Designing a minibinder for ribosomal protein L23

The target is 50S ribosomal protein L23 from Candidatus Zambryskibacteria.

Target sequence: MAKAKVELNKKIILGPCITEKAMIGADKNDVYAFNVTKSVNKHAIALAIKEAYQVTPKKINVTNAGENKKAYVYLKKGDKIEII

Starting binder: SKELEKIKKELLDLLKKIDSLSPEEASKRFEKKAKKLRKLMPKREKFFREMDYHLRRAVRAYNKRKTKKSRERLIFILSYMIKVLIWLIRNAQ

All structures and binding effects here are computed, not measured, and could be mistaken.

The first trial applies R73Q/K83L to the starting binder, and predicted binding is greatly reduced. In the baseline, meaning the best design so far, binder Arg73 forms a salt bridge with target Glu20, while binder Lys83 rests against target Ile83 and Ile84. Glutamine has no charge to keep that bridge, and leucine is shorter than lysine. The variant has no reliable bound structure, so neither explanation can be checked, and the baseline stays.

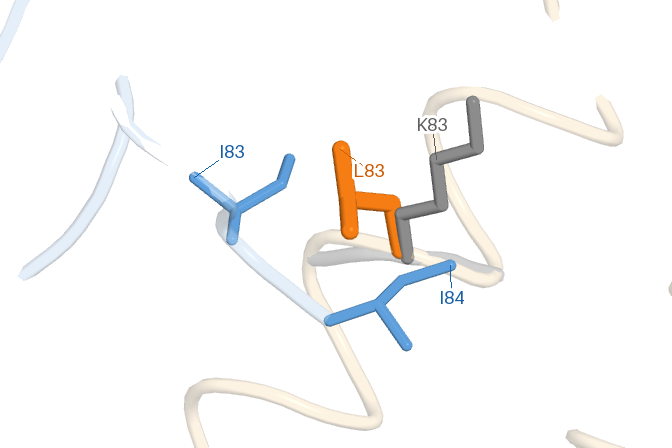
K83L near target Ile83 and Ile84, with the variant laid onto the earlier pose, the old side chain gray, the new one orange and target residues blue. In every panel, a dashed line is a polar contact in that particular model; the text goes by what most predictions agree on, which may be fewer bonds.

Next, the binder is altered by L12A/R44A/F76G, and its predicted grip loosens sharply. Binder Leu12 only grazes target Ile84 in the baseline, but Arg44 hydrogen-bonds to the backbone of target Leu14, and Phe76 covers target Met23 and Asp27. All of these side chains shrink, and glycine also tends to destabilize a helix, here the binder's fourth. No convincing complex emerges, and the substitutions are dropped.

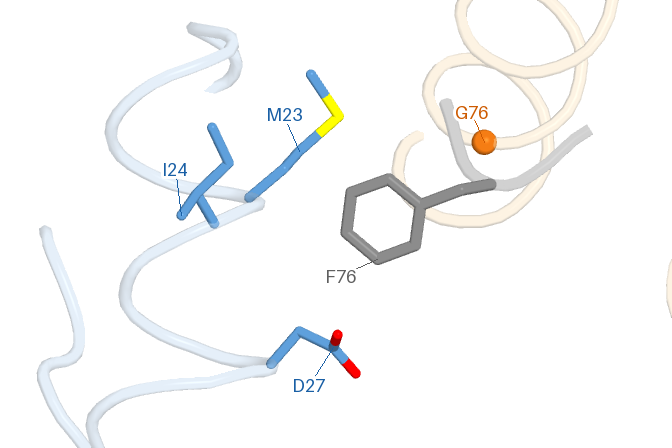
F76G beside target Met23, Ile24 and Asp27.

In the F76I/Y80F/R90L variant, predicted recognition of the target is about the same. Binder Ile76 keeps the contact with target Asp27 and trades Met23 for Ile24, while binder Glu72 gains a salt bridge to target Lys28. Without its hydroxyl, binder residue 80 loses a hydrogen bond to the backbone of target Cys17, though the ring now meets target Pro16, Ala26 and Ile83 as well as Met23. Binder Leu90 gives up arginine's hydrogen bond to the backbone of target Ile84. New contacts may offset the lost bonds, and the baseline is retained.

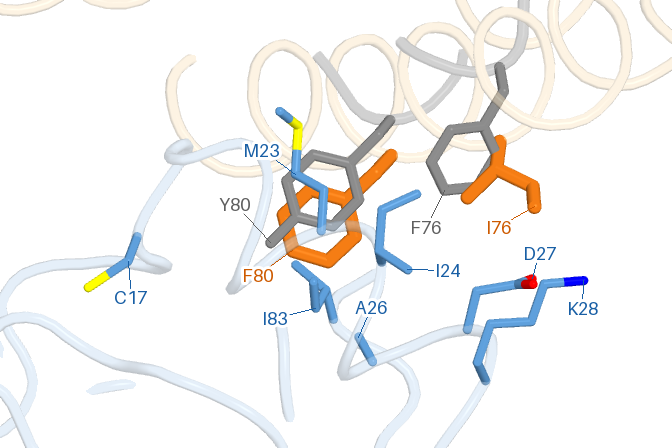
Y80F and F76I with target residues including Cys17, Met23, Ile24 and Asp27.

In this model, F47M/E50Q/M51I appears to leave the binder better at binding the target. All three positions lie on the binder's third helix and touch target Ile18 both before and after. Methionine is more flexible than phenylalanine, glutamine removes a charge beside a hydrophobic group, and isoleucine offers a compact, branched surface. Binder His54 gains a hydrogen bond to the backbone of Ile18, and binder Met81 reaches its side chain as Val84 leaves it. The group may fit Ile18 more comfortably, though no member can be credited alone. This variant becomes the baseline.

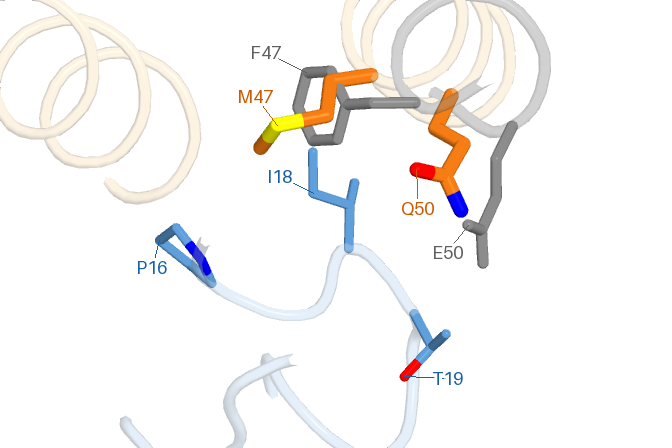
F47M and E50Q near target Pro16, Ile18 and Thr19.

D19E/I77F is expected to weaken the complex. Binder residue 19, on the first helix, has no lasting target contact in either form. Binder Ile77 only brushes target Met23, whereas Phe77 spreads across target Ile18, Thr19, Glu20 and Met23. However, binder His54 loses its backbone hydrogen bond and binder Met81 loses contact with Met23. In these surroundings, the ring may gain its contacts at its neighbours' expense. The pair is not kept.

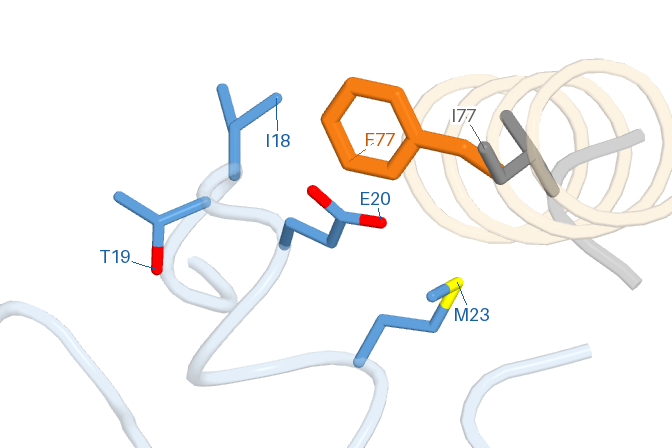
I77F alongside target Ile18, Thr19, Glu20 and Met23.

Predicted binding after Q50M/H54V is essentially unchanged. Binder Met50 lies against target Ile18 as glutamine did. Binder Val54 cannot make histidine's hydrogen bond and only skims target Ile18 and Met23. That bond is therefore dispensable, at least alongside Met50, and its loss is unlikely to explain the previous trial by itself. The baseline stands.

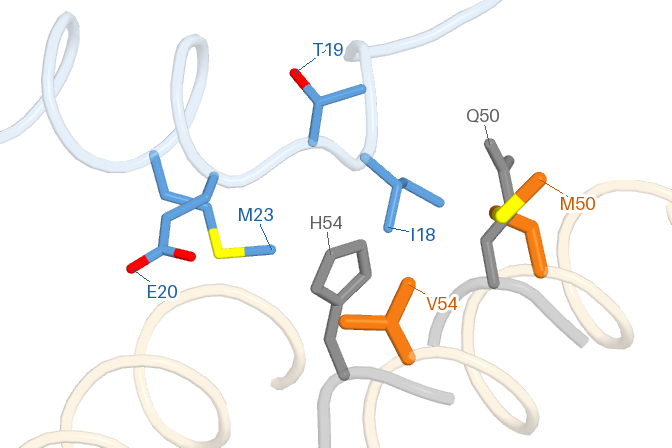
H54V and Q50M with target Ile18, Thr19, Glu20 and Met23.

With H54Y/W87S, the binder's modelled hold on the target becomes much looser, and no dependable pose is found. In the baseline, binder Trp87 lies across target Leu14, Gly15, Pro16 and Ile83 and hydrogen-bonds to target Tyr53. A broad ring suits this stretch, where glycine leaves the backbone exposed, and serine could cover little of it. That is a plausible cause, although tyrosine at binder position 54 might also crowd target Ile18. Both substitutions are discarded.

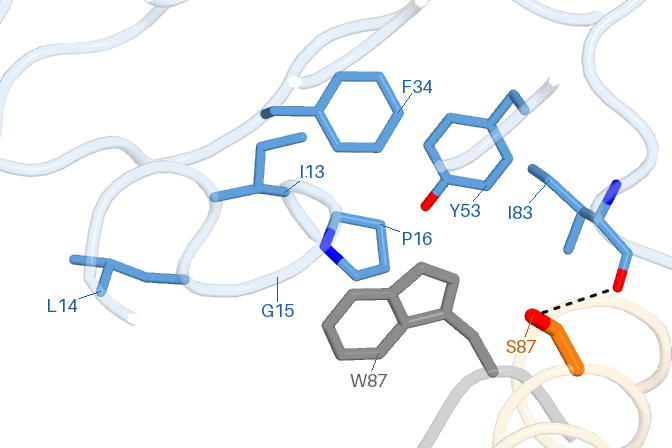
W87S with target residues including Leu14, Gly15, Pro16, Tyr53 and Ile83.

The F76H/Y80S variant is predicted to recognize the target far more poorly. Binder Phe76 and Tyr80 sit one helical turn apart, and both lean on target Met23 in the baseline. Histidine is more polar than phenylalanine, and serine is probably too short to reach either Met23 or tyrosine's hydrogen-bond partner, target Cys17. Lost hydrophobic cover is a reasonable inference, but there is no trustworthy complex to inspect. The baseline is unchanged.

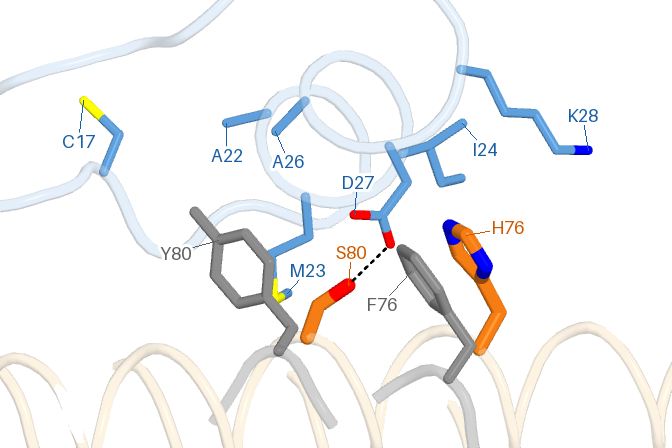
F76H and Y80S near target Cys17, Ala22, Met23, Ala26 and Asp27.

V84W/R90N appears, in the model, to make the binder far worse at binding. Binder Val84 normally sits against target Pro16, between binder Tyr80 and Trp87 on the same helical face, where tryptophan may simply have no room. Binder Asn90 also has less reach toward target Ile84 than arginine. With no credible pose, this trial cannot separate the two effects, and neither substitution is kept.

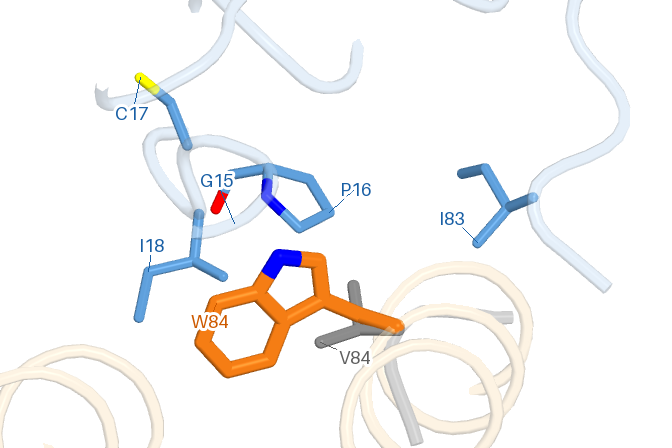
V84W beside target Gly15, Pro16, Cys17, Ile18 and Ile83.

M47F/Q50E/F76K is expected to weaken the complex greatly. The first two substitutions restore the starting residues, which still touch target Ile18. Binder Lys76 forms a salt bridge with target Asp27 but loses phenylalanine's contact with target Met23. An exposed salt bridge often earns little, because both charges are already well solvated, and it may be a poor exchange for nonpolar contact. The reversions could contribute too. The baseline remains.

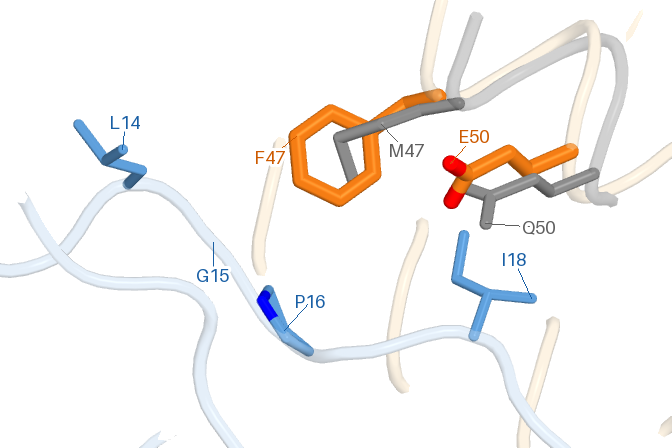
M47F and Q50E near target Leu14, Gly15, Pro16 and Ile18.

Computed binding after M47W/R90I is reduced. Binder Trp47 extends beyond target Ile18 to Leu14, Gly15 and Pro16, while binder Met81 loses its contact with Ile18 and binder Val84 regains one. Binder Ile90 makes no hydrogen bond to target Ile84 and scarcely reaches it. Either the rearranged packing or the looser edge could be responsible, but the larger footprint of Trp47 does not deliver a net gain. The variant is set aside.

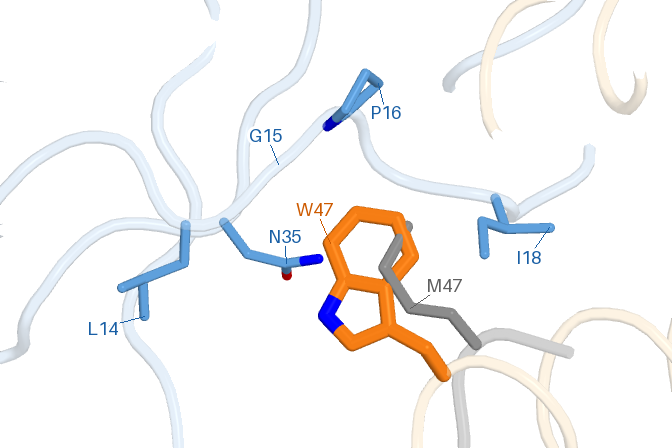
M47W with target Leu14, Gly15, Pro16, Ile18 and Asn35.

The binder next receives R44V/Y80A/M81F, and its predicted grip slackens severely. Binder Val44 cannot make arginine's hydrogen bond to target Leu14, and Ala80 removes the ring and hydroxyl that meet target Met23 and Cys17. Binder Phe81 puts a rigid ring where methionine fits against target Ile18 and Met23. No reliable complex is obtained, so the baseline stays. As with serine, a small residue at position 80 accompanies a large predicted loss, though again in company with other changes.

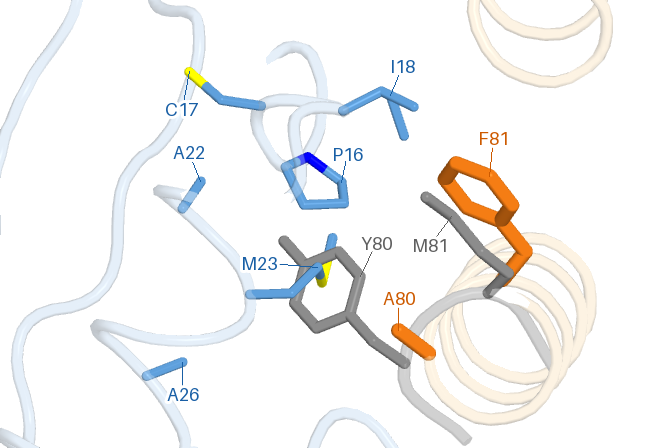
Y80A and M81F with target residues including Cys17, Ile18, Ala22 and Met23.

In the R44Q/Q50I/R73K variant, modelled recognition is poorer. Binder Ile50 keeps the contact with target Ile18, although binder His54 no longer packs there. Binder Gln44 loses the hydrogen bond to target Leu14, and binder Lys73 fails to hold the salt bridge with target Glu20. Lysine keeps the charge, so arginine's length and forked tip may be what maintains that bridge. None of these substitutions goes forward.

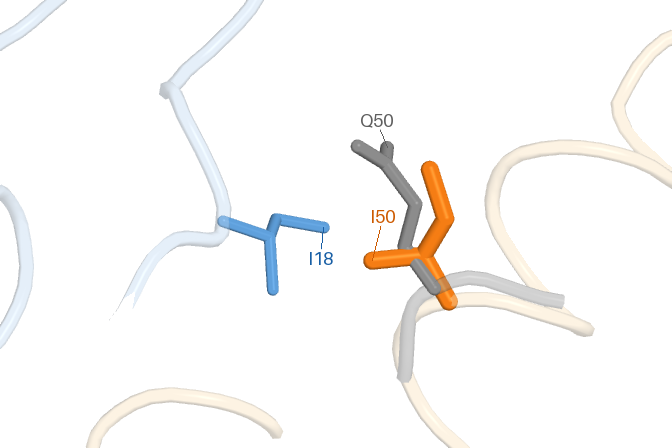
Q50I next to target Ile18.

According to the model, M81W/R90T/A92F leaves the binder much worse at binding, with no well-defined pose. Binder Trp81 adds considerable bulk where methionine meets target Ile18 and Met23, and binder Thr90 replaces the arginine that bonds to target Ile84. Binder Ala92, in the terminal loop, has no persistent target contact to lose. Crowding at position 81 would agree with the phenylalanine trial, but it remains an inference. The baseline is kept.

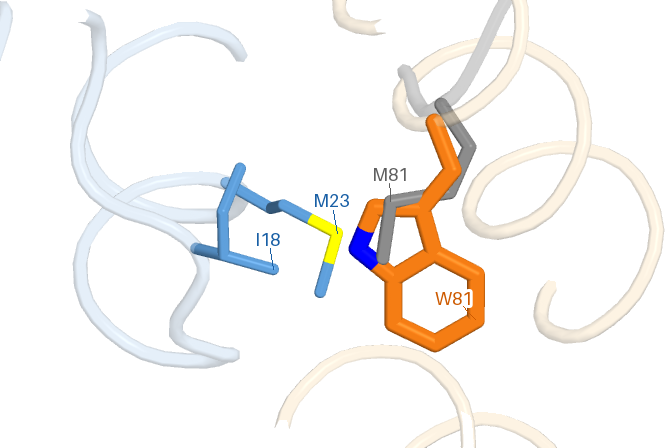
M81W beside target Ile18 and Met23.

F76I/M81N is expected to strengthen the complex. As in the earlier Ile76 variant, that binder residue meets target Ile24 and Asp27, and binder Glu72 forms a salt bridge with target Lys28. Binder Asn81 makes only glancing contact with target Ile18 and Met23, while binder Tyr80 gains contacts with target Ala22 and Ala26. Smaller side chains may let the fourth helix settle more favorably. Unlike the earlier variant, this one retains Tyr80 and Arg90, so the gain cannot be assigned to Asn81 alone. Both substitutions enter the baseline.

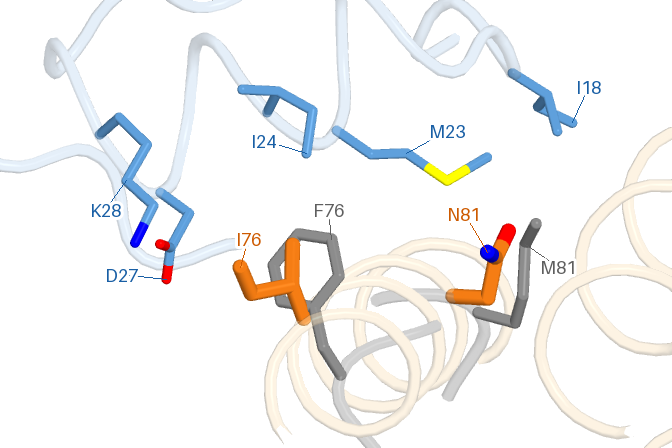
F76I and M81N with target Ile18, Met23, Ile24, Asp27 and Lys28.

Predicted binding after D19E/I77F/R90N is about the same. Binder residue 19 again stays clear of the target. Binder Phe77 adds target Glu20 and Ile24 to isoleucine's contact with Met23, and the smaller residues now at 76 and 81 may accommodate it more easily than before. Binder Asn90 loses the hydrogen bond to target Ile84 but still packs against it. Its tolerance here points toward V84W as the main problem in the earlier pairing, although the baseline differs. These substitutions are not adopted.

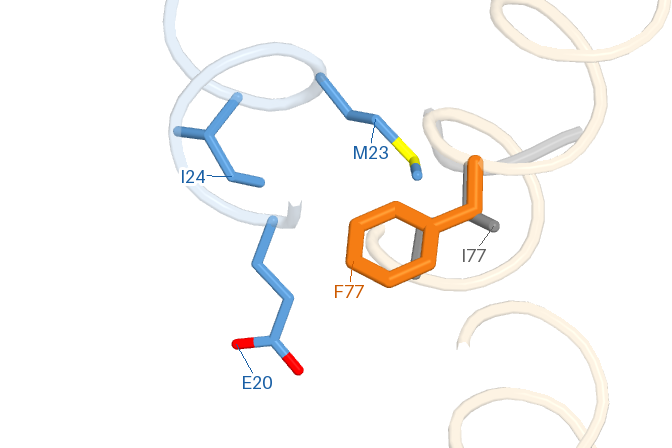
I77F near target Glu20, Met23 and Ile24.

The best design overall carries F47M/E50Q/M51I/F76I/M81N. It is predicted to bind far better than the starting binder, and its interface is modelled with confidence.

Final binder: SKELEKIKKELLDLLKKIDSLSPEEASKRFEKKAKKLRKLMPKREKMFRQIDYHLRRAVRAYNKRKTKKSRERLIIILSYNIKVLIWLIRNAQ

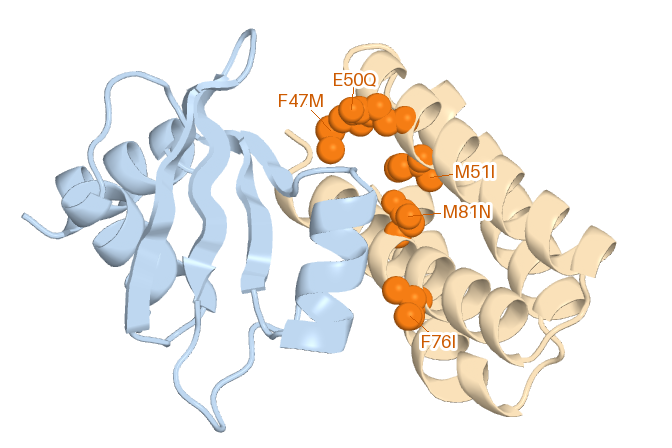
The whole final complex, with the target pale blue, the binder pale orange and side chains that differ from the start as orange spheres.

The predictions favor a binder that surrounds target Ile18 with uncharged, moderately sized side chains, here Met47, Gln50 and Ile51. Binder His54 adds a backbone hydrogen bond, though it appears replaceable. Along the binder's fourth helix, they favor a nonpolar residue at 76, Ile77 against target Met23, and an aromatic ring at 80, where tyrosine also bonds to target Cys17. Compact Val84 suits target Pro16, and broad Trp87 covers target Leu14 through Pro16 and Ile83.

Around this core, the favored design pairs binder Lys46 with target Glu67, binder Glu72 with target Lys28, and binder Arg73 with target Glu20. Binder Lys83 and Arg90 meet target Ile83 and Ile84, though the hydrogen bond from Arg90 seems optional. The predictions argue against large rings at binder positions 81 and 84, small residues at 80 and 87, glycine or polar residues at 76, and replacing Arg73. Because every trial combines substitutions, these preferences are inferred from groups, and they consistently suggest that a good fit matters more than extra contact.